Scientist: The target is a cupin domain-containing protein from Halobacteria: MEKVDLQEDGRGPSISPADVYNRLSKPLGTEDLAINYAELEPGGQLGMDYHRHRDQEELFVVTSGTVTFETETGEVAVGENEAIRFAPDEFQLAHNADDERATLLALGAPRGSREIQYQRNCPTCGEETLQELELNRETGVFEGICTECGEVAVEVEPS
The starting nanobody, numbered sequentially along its chain, is: QVQLVESGGGLVQAGGSLRLSCAASGFTVSTGNMYWYRQAPGKEREWVAAIRSSRSRIEYADSVKGRFTISRDNAKNTVYLQMNSLKPEDTAVYYCYVIYSRSYWGQGTQVTVSA

This is the structural model for those sequences.
Amino acid sequence: MEKVDLQEDGRGPSISPADVYNRLSKPLGTEDLAINYAELEPGGQLGMDYHRHRDQEELFVVTSGTVTFETETGEVAVGENEAIRFAPDEFQLAHNADDERATLLALGAPRGSREIQYQRNCPTCGEETLQELELNRETGVFEGICTECGEVAVEVEPS
Amino acid sequence: QVQLVESGGGLVQAGGSLRLSCAASGFTVSTGNMYWYRQAPGKEREWVAAIRSSRSRIEYADSVKGRFTISRDNAKNTVYLQMNSLKPEDTAVYYCYVIYSRSYWGQGTQVTVSA
Repeated sequence: MEKVDLQEDGRGPSISPADVYNRLSKPLGTEDLAINYAELEPGGQLGMDYHRHRDQEELFVVTSGTVTFETETGEVAVGENEAIRFAPDEFQLAHNADDERATLLALGAPRGSREIQYQRNCPTCGEETLQELELNRETGVFEGICTECGEVAVEVEPS
Repeated sequence: QVQLVESGGGLVQAGGSLRLSCAASGFTVSTGNMYWYRQAPGKEREWVAAIRSSRSRIEYADSVKGRFTISRDNAKNTVYLQMNSLKPEDTAVYYCYVIYSRSYWGQGTQVTVSA
């Protein structure tokens, strides 16, 4: 068995713009699920943009404050001691639209996700498109590839 | 290189209006999630408004709802914050912020609202 401190373990660089984003899967040794701890100050967001995982379900458990989820059918506020689940292919973006800090656990199963799509503006098409997140093996940079025009819409680096 | 440059701050009397501008370079503004934040002396930086790339989603902090309007002009690659019915409590340095390839901050512009 393995035990972690949610706030102290799993720290390090990430592509999440959250104020705190701790990756707990490795220190816990989980094989079948991903688990992360996050803190969002007012206006903060968990993911880089509105997205879906085609190969992973996601579960979010809010431990304090309120997290608002943008979904295909509108916004859903999730408060302390509440949880929300997204099936594979469901779009979401978690953010803090309240005036107090929020904290949450983010879980995904299976542990890895390799089929991520963003729905965001493509600068070449001039409108919102689906974009596939792919690793450019020559540069080591993740690219959002527009499914309508095939151009790179954005390059993403961990920081 | 991504840069954000705020302008339009100044001194205004309570009840007045200002429009802040955030000129973006190094990326197309419609592809970023754009934000306004503010920081009053001795206080923590607080979120004010957001306009997202996806679905052009707009949100406001409760303290400014109905008084402030965020907008985007793609032709000028600029985001605006129209501030109406200003109160002394709105006095702060206002910052533009973007989440694009990573997060970036502007240098800020001072807004001072006199009683």

Colleague: All structures and outcomes here are computed predictions, plausible but unverified by measurement.

Scientist: How's binding affected by R57V in the binder's CDR2?

Colleague: Hardly at all, in the prediction, so the starting design stays the parent. Arg57 forms salt bridges with target Glu70 and Glu75, whereas valine only grazes Glu70. Those bridges seem dispensable here.

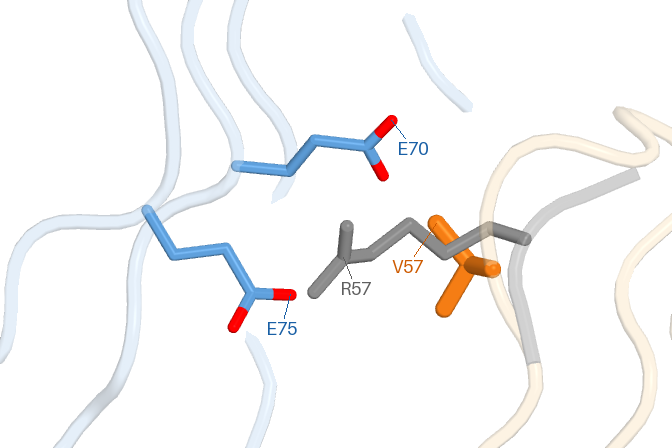
R57V beside target Glu70 and Glu75, with the old side chain gray, the new orange and target residues blue. In every panel, a dashed line is a polar contact in that particular model; a bond that most other predictions lack is treated as absent in the text.

Scientist: Is it true that Y35H, in CDR1, would leave binding unaffected?

Colleague: No, predicted binding rises sharply, and this becomes the parent. Tyrosine hydrogen-bonds to target Gln45; histidine instead rests against target Gly43, while binder Tyr37 gains a hydrogen bond to target Pro42's backbone. The smaller ring may let that loop settle closer.

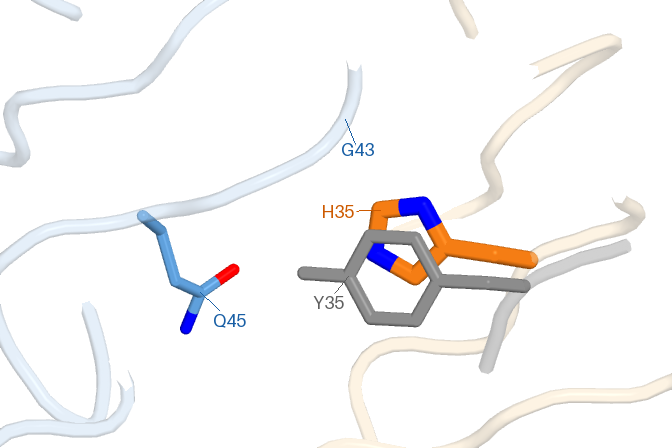
Y35H beside target Gly43 and Gln45.

Scientist: Does T31Q/H35G/I99S/S101H give the target a stronger partner than the parent?

Colleague: No, a far weaker one is predicted, with no reliable placement. Glycine removes the ring lying on target Gly43, and serine shortens the side chain touching target Pro17, Gln45 and Met48. Lost packing is plausible, but no single substitution can be blamed.

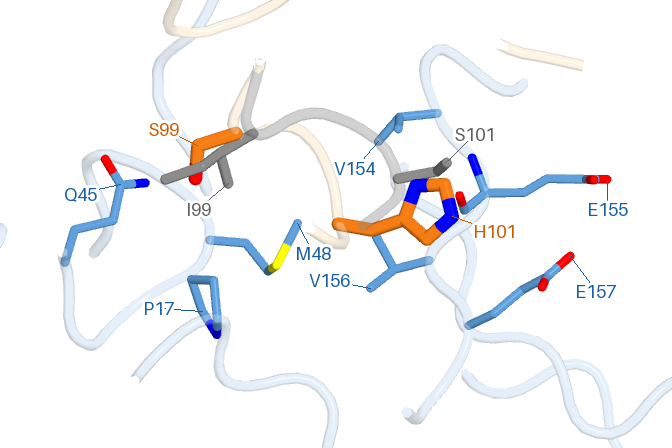
S101H and I99S overlaid on the parent's pose, near target Pro17, Gln45 and Glu157.

Scientist: Suppose I introduce S54R/S101E. What happens to binding?

Colleague: Modelled binding increases, and both substitutions carry forward. Arg54 in CDR2 keeps serine's contact with target Tyr50, and its charge may suit the acidic surroundings. In CDR3, Glu101 trades a backbone hydrogen bond with target Glu157 for packing against target Val154. Either could be responsible.

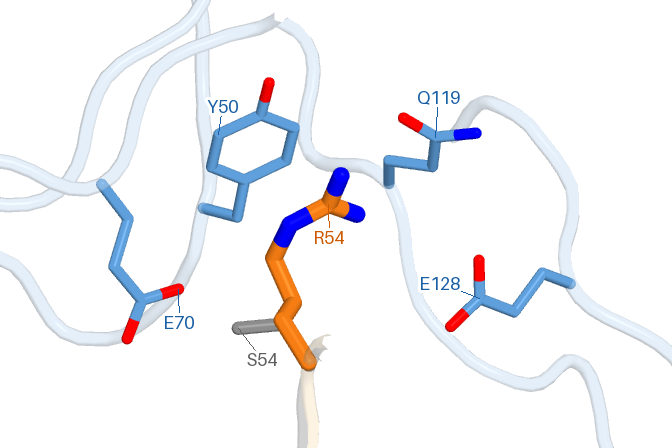
S54R near target Tyr50 and Glu128, with the old binder overlaid on the new pose.

Scientist: How's binding affected by T31V/H35Y/R54S/E101S?

Colleague: Very negatively, by prediction. Val31 contacts target Arg120 and Pro123, and Tyr35 regains its bond to target Gln45. However, this round undoes every substitution kept so far, which probably outweighs those contacts.

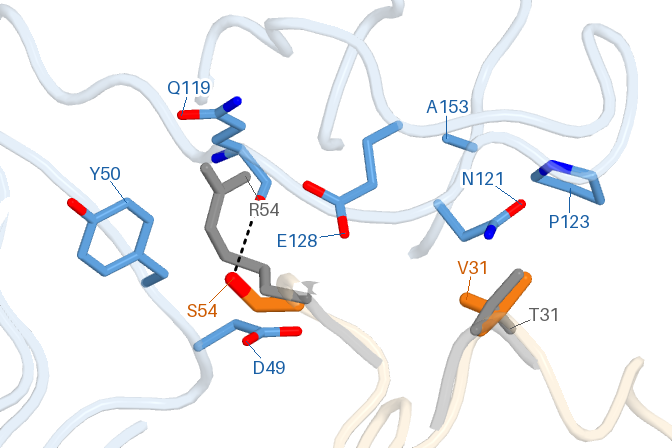
R54S and T31V near target Tyr50, Gln119 and Pro123, with the old binder overlaid on the new pose.

Scientist: Would M34N/H35Y/R54S/R102G leave binding unaffected?

Colleague: No, computed binding drops steeply, and the pose is uncertain. His35 and Arg54, which touch target Gly43 and Tyr50, are removed again. Binder Met34 has no lasting target contact, though replacing it might disturb the nanobody's core.

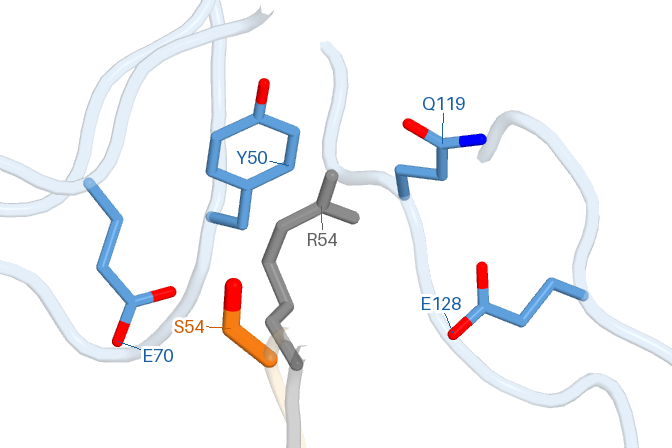
R54S overlaid on the parent's pose, near target Tyr50 and Glu128.

Scientist: Could you check whether R52E, in CDR2, makes a stronger partner?

Colleague: A much weaker one is expected, without a dependable pose. Arg52 hydrogen-bonds to target Gln45, lies against target His95 and forms a salt bridge with target Glu70. Reversing its charge probably turns that attraction into repulsion.

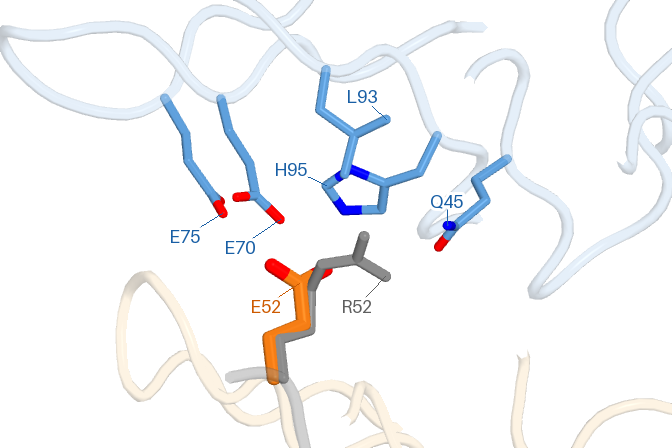
R52E overlaid on the parent's pose, near target Gln45, Glu70 and His95.

Scientist: What happens if I introduce R54E/I99R/Y100L/R102K?

Colleague: Predicted binding decreases greatly, leaving the new contacts unknown. Glu54 would bring negative charge near target Glu128, and Arg99 would put a long, charged chain where isoleucine meets target Gln45. Both are suspects, but neither is tested alone.

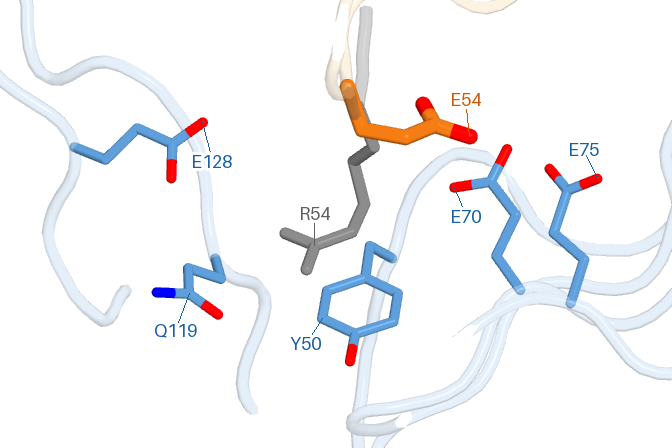
R54E overlaid on the parent's pose, near target Tyr50, Glu70 and Glu128.

Scientist: How's binding affected by R52K?

Colleague: Very negatively, the model suggests. Lysine hydrogen-bonds to target His95 but loses arginine's links to target Gln45 and Glu70. Positive charge alone seems insufficient; arginine's broad, flat tip can engage several partners at once.

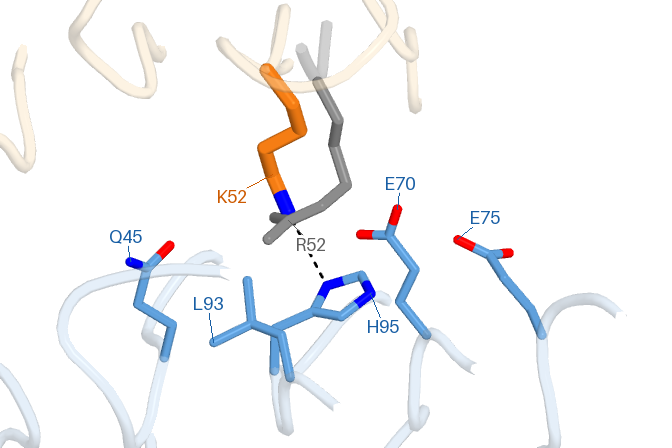
R52K beside target Gln45, Glu70 and His95.

Scientist: Is it true that I99V, in CDR3, would leave binding unaffected?

Colleague: Yes, it is essentially unaffected in the prediction, and the parent keeps Ile99. Valine still touches target Gln45 and also meets target Pro17, although binder Arg52 loses its bond to Gln45. Either branched hydrophobic residue appears adequate.

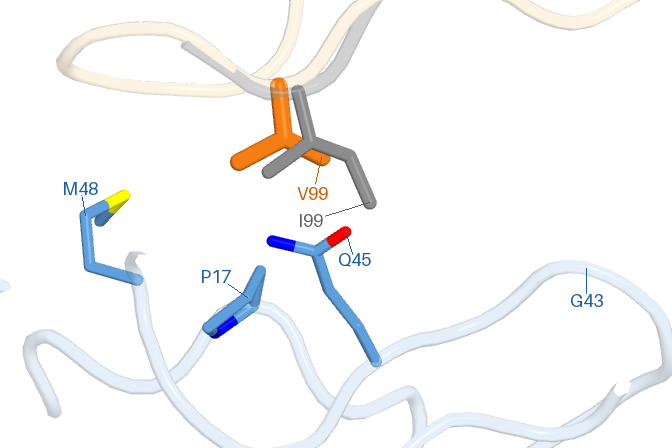
I99V beside target Pro17 and Gln45.

Scientist: Does N33F/R52S/R54Y/Y100L give the target a stronger partner?

Colleague: No, a far weaker one as modelled, with no trustworthy binding arrangement. Binder Asn33 and Arg52 both hydrogen-bond to target Gln45 in the parent. Given the single substitutions at position 52, losing that arginine could be enough.

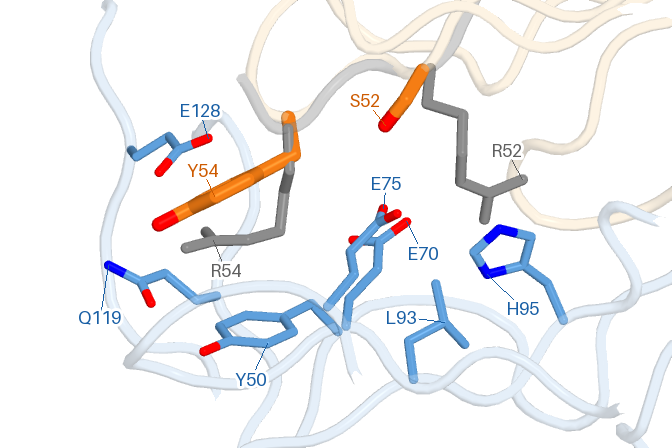
R54Y and R52S overlaid on the parent's pose, near target Tyr50, Glu70 and His95.

Scientist: Say I introduce M34N/H35Y/R54S/E101S. What happens?

Colleague: Computed binding decreases sharply. Asn34, like methionine, makes no stable target contact. Tyr35 and Ser101 recover their bonds to target Gln45 and Glu157, but binder Arg52 loses its bond to Gln45. Giving up His35 probably contributes, considering its effect alone.

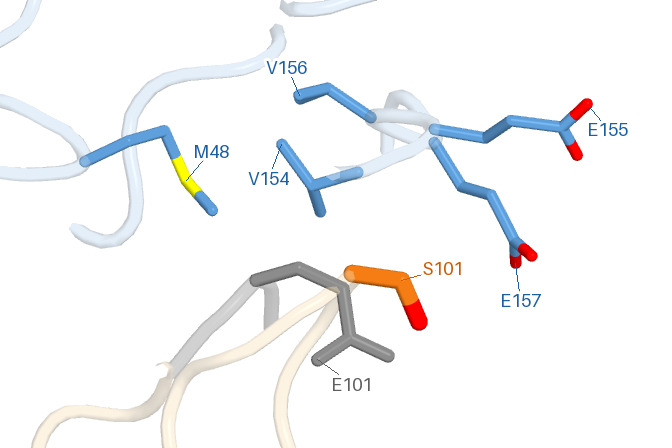
E101S beside target Val154 and Glu157.

Scientist: How's binding affected by R102P, in CDR3?

Colleague: The predicted effect is strongly negative. Arg102 only brushes target Met48, so losing that contact explains little. Proline restricts the backbone and may reshape the loop, consistent with binder Glu101 leaving target Val154.

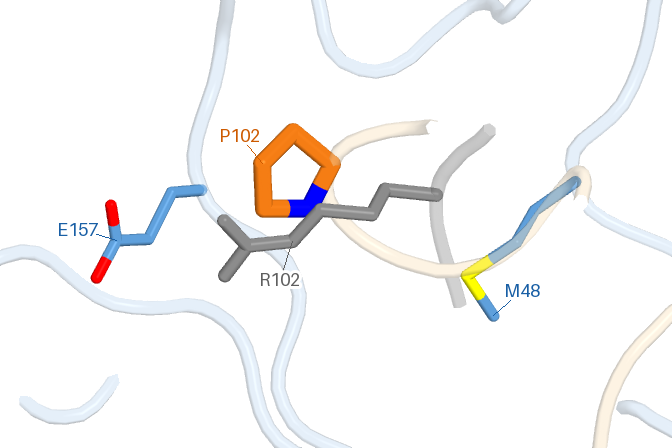
R102P near target Met48 and Glu157.

Scientist: Would Y100E, in the same loop, leave binding unaffected?

Colleague: No, binding is expected to drop heavily, and no convincing pose emerges. Tyr100 only skims target Met48 and Arg120, so its contacts don't explain this. The ring might support the loop's shape.

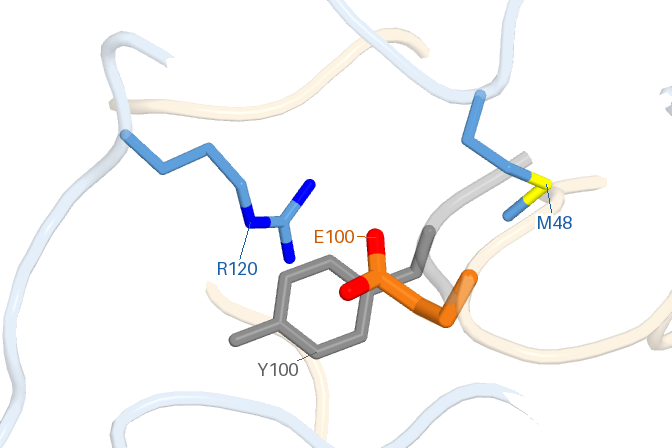
Y100E overlaid on the parent's pose, near target Met48 and Arg120.

Scientist: Could you check whether E59R, in CDR2, makes a stronger partner?

Colleague: It makes a much weaker one in the model. Glu59 sits near the like-charged target Glu75, and arginine turns that into a salt bridge. However, the hydrogen bond to target His95 disappears, as does binder Arg52's bond to target Gln45. Another arginine may unsettle its neighbours.

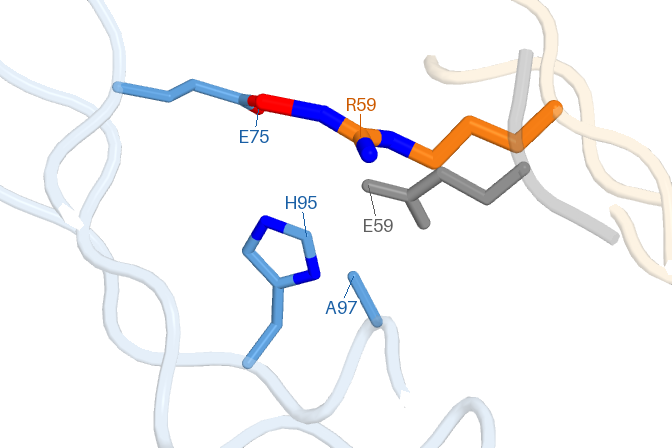
E59R beside target Glu75, His95 and Ala97.

Scientist: What happens to binding with E59Y/E101S/R102G/S103T?

Colleague: It is predicted to increase, making this the parent. Tyr59 lies against target His95 and Ala97, with no charge to repel target Glu75. Ser101 restores the backbone bond to target Glu157, while Gly102 and Thr103 make only glancing contacts. Tyrosine is an appealing explanation, but the substitutions can't be separated.

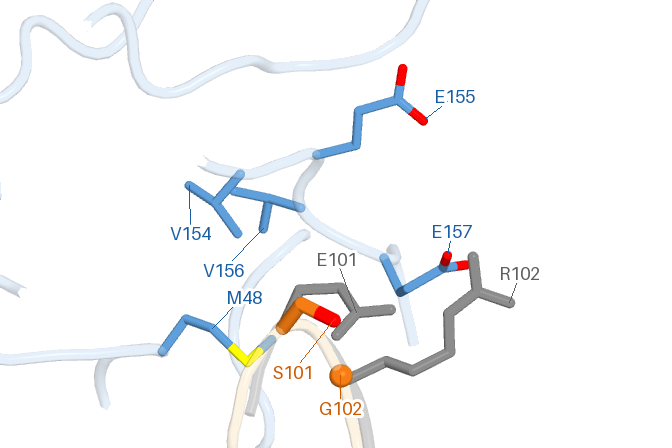
E101S and R102G near target Met48, Val154 and Glu157.

Scientist: How's binding affected by T31V/Y100R?

Colleague: Very negatively, as computed, and the binder can't be placed reliably. In the parent, Thr31 touches target Asn121, and Tyr100 has a backbone hydrogen bond with target Arg120. The new arginine might repel Arg120, but glutamate also fares badly there, so losing the ring may matter more. Val31's share is unknown.

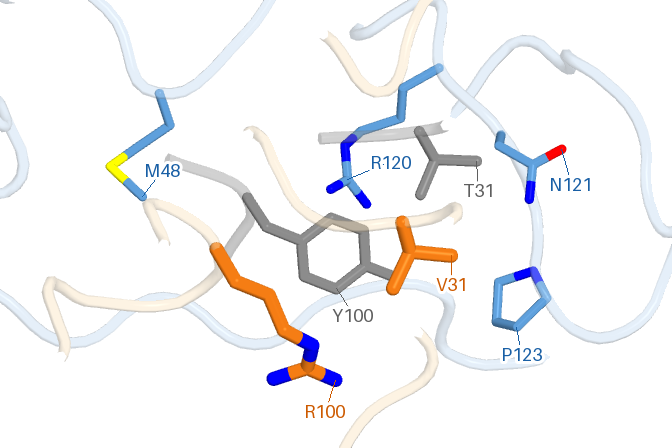
Y100R and T31V near target Arg120, Asn121 and Pro123.

Scientist: Is it true that H35Y/R54S/R57F/G102R would leave binding unaffected?

Colleague: No, predicted binding falls a long way. Tyr35 bonds to target Gln45, but the hydrogen bonds to the target backbone at Gly43 and Pro42 vanish. Ser54 and Phe57 still touch target Glu128 and Glu75, respectively, without the arginines' salt bridges. Earlier single substitutions point more to position 35 than 57.

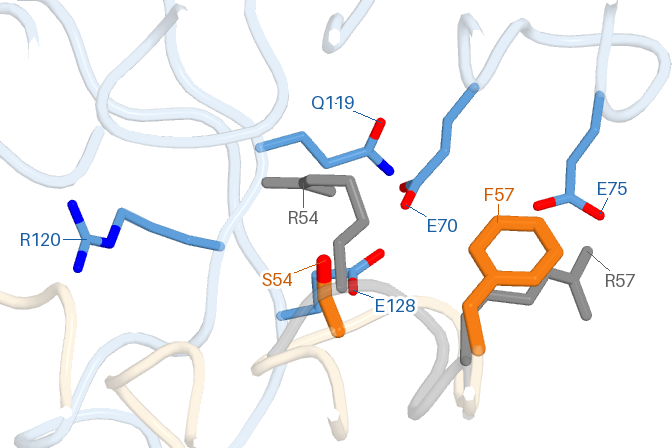
R54S and R57F near target Glu70, Glu75 and Glu128, with the old binder overlaid on the new pose.

Scientist: Which design comes out best overall?

Colleague: The one carrying Y35H/S54R/E59Y/R102G/S103T, with position 101 back to serine. It is predicted to bind far better than the start, with a confidently modelled interface: QVQLVESGGGLVQAGGSLRLSCAASGFTVSTGNMHWYRQAPGKEREWVAAIRSRRSRIYYADSVKGRFTISRDNAKNTVYLQMNSLKPEDTAVYYCYVIYSGTYWGQGTQVTVSA

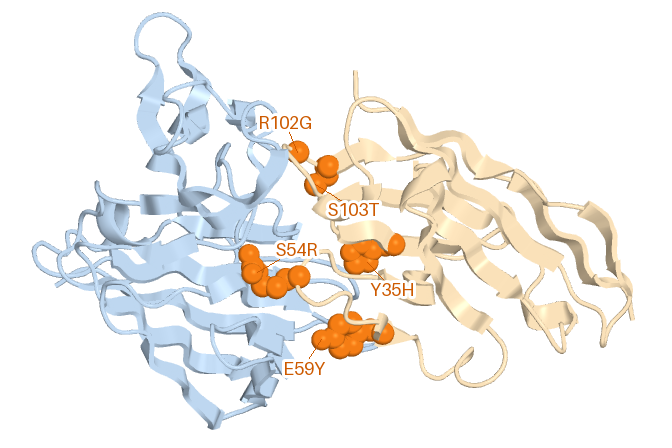
The final complex, with the target pale blue, the binder pale orange and side chains differing from the start as orange spheres.

Scientist: So what does this target want from a binder?

Colleague: The predictions most clearly favor His35 against the target's Gly43 loop, Arg52 reaching target Gln45, Glu70 and His95, and Tyr100 in CDR3. Less certainly, because they arrive with other substitutions, they favor Arg54 beside target Tyr50 and Glu128, and a neutral aromatic at 59 over target His95 and Ala97. Binder positions 57 and 99 each tolerate valine.

They disfavor restoring tyrosine at 35, replacing Arg52 even with lysine, and introducing arginine at 59, glutamate at 100 or proline at 102. On this acidic surface, predicted binding seems to depend on the shape and placement of a positive side chain, and an extra salt bridge is no guarantee of improvement.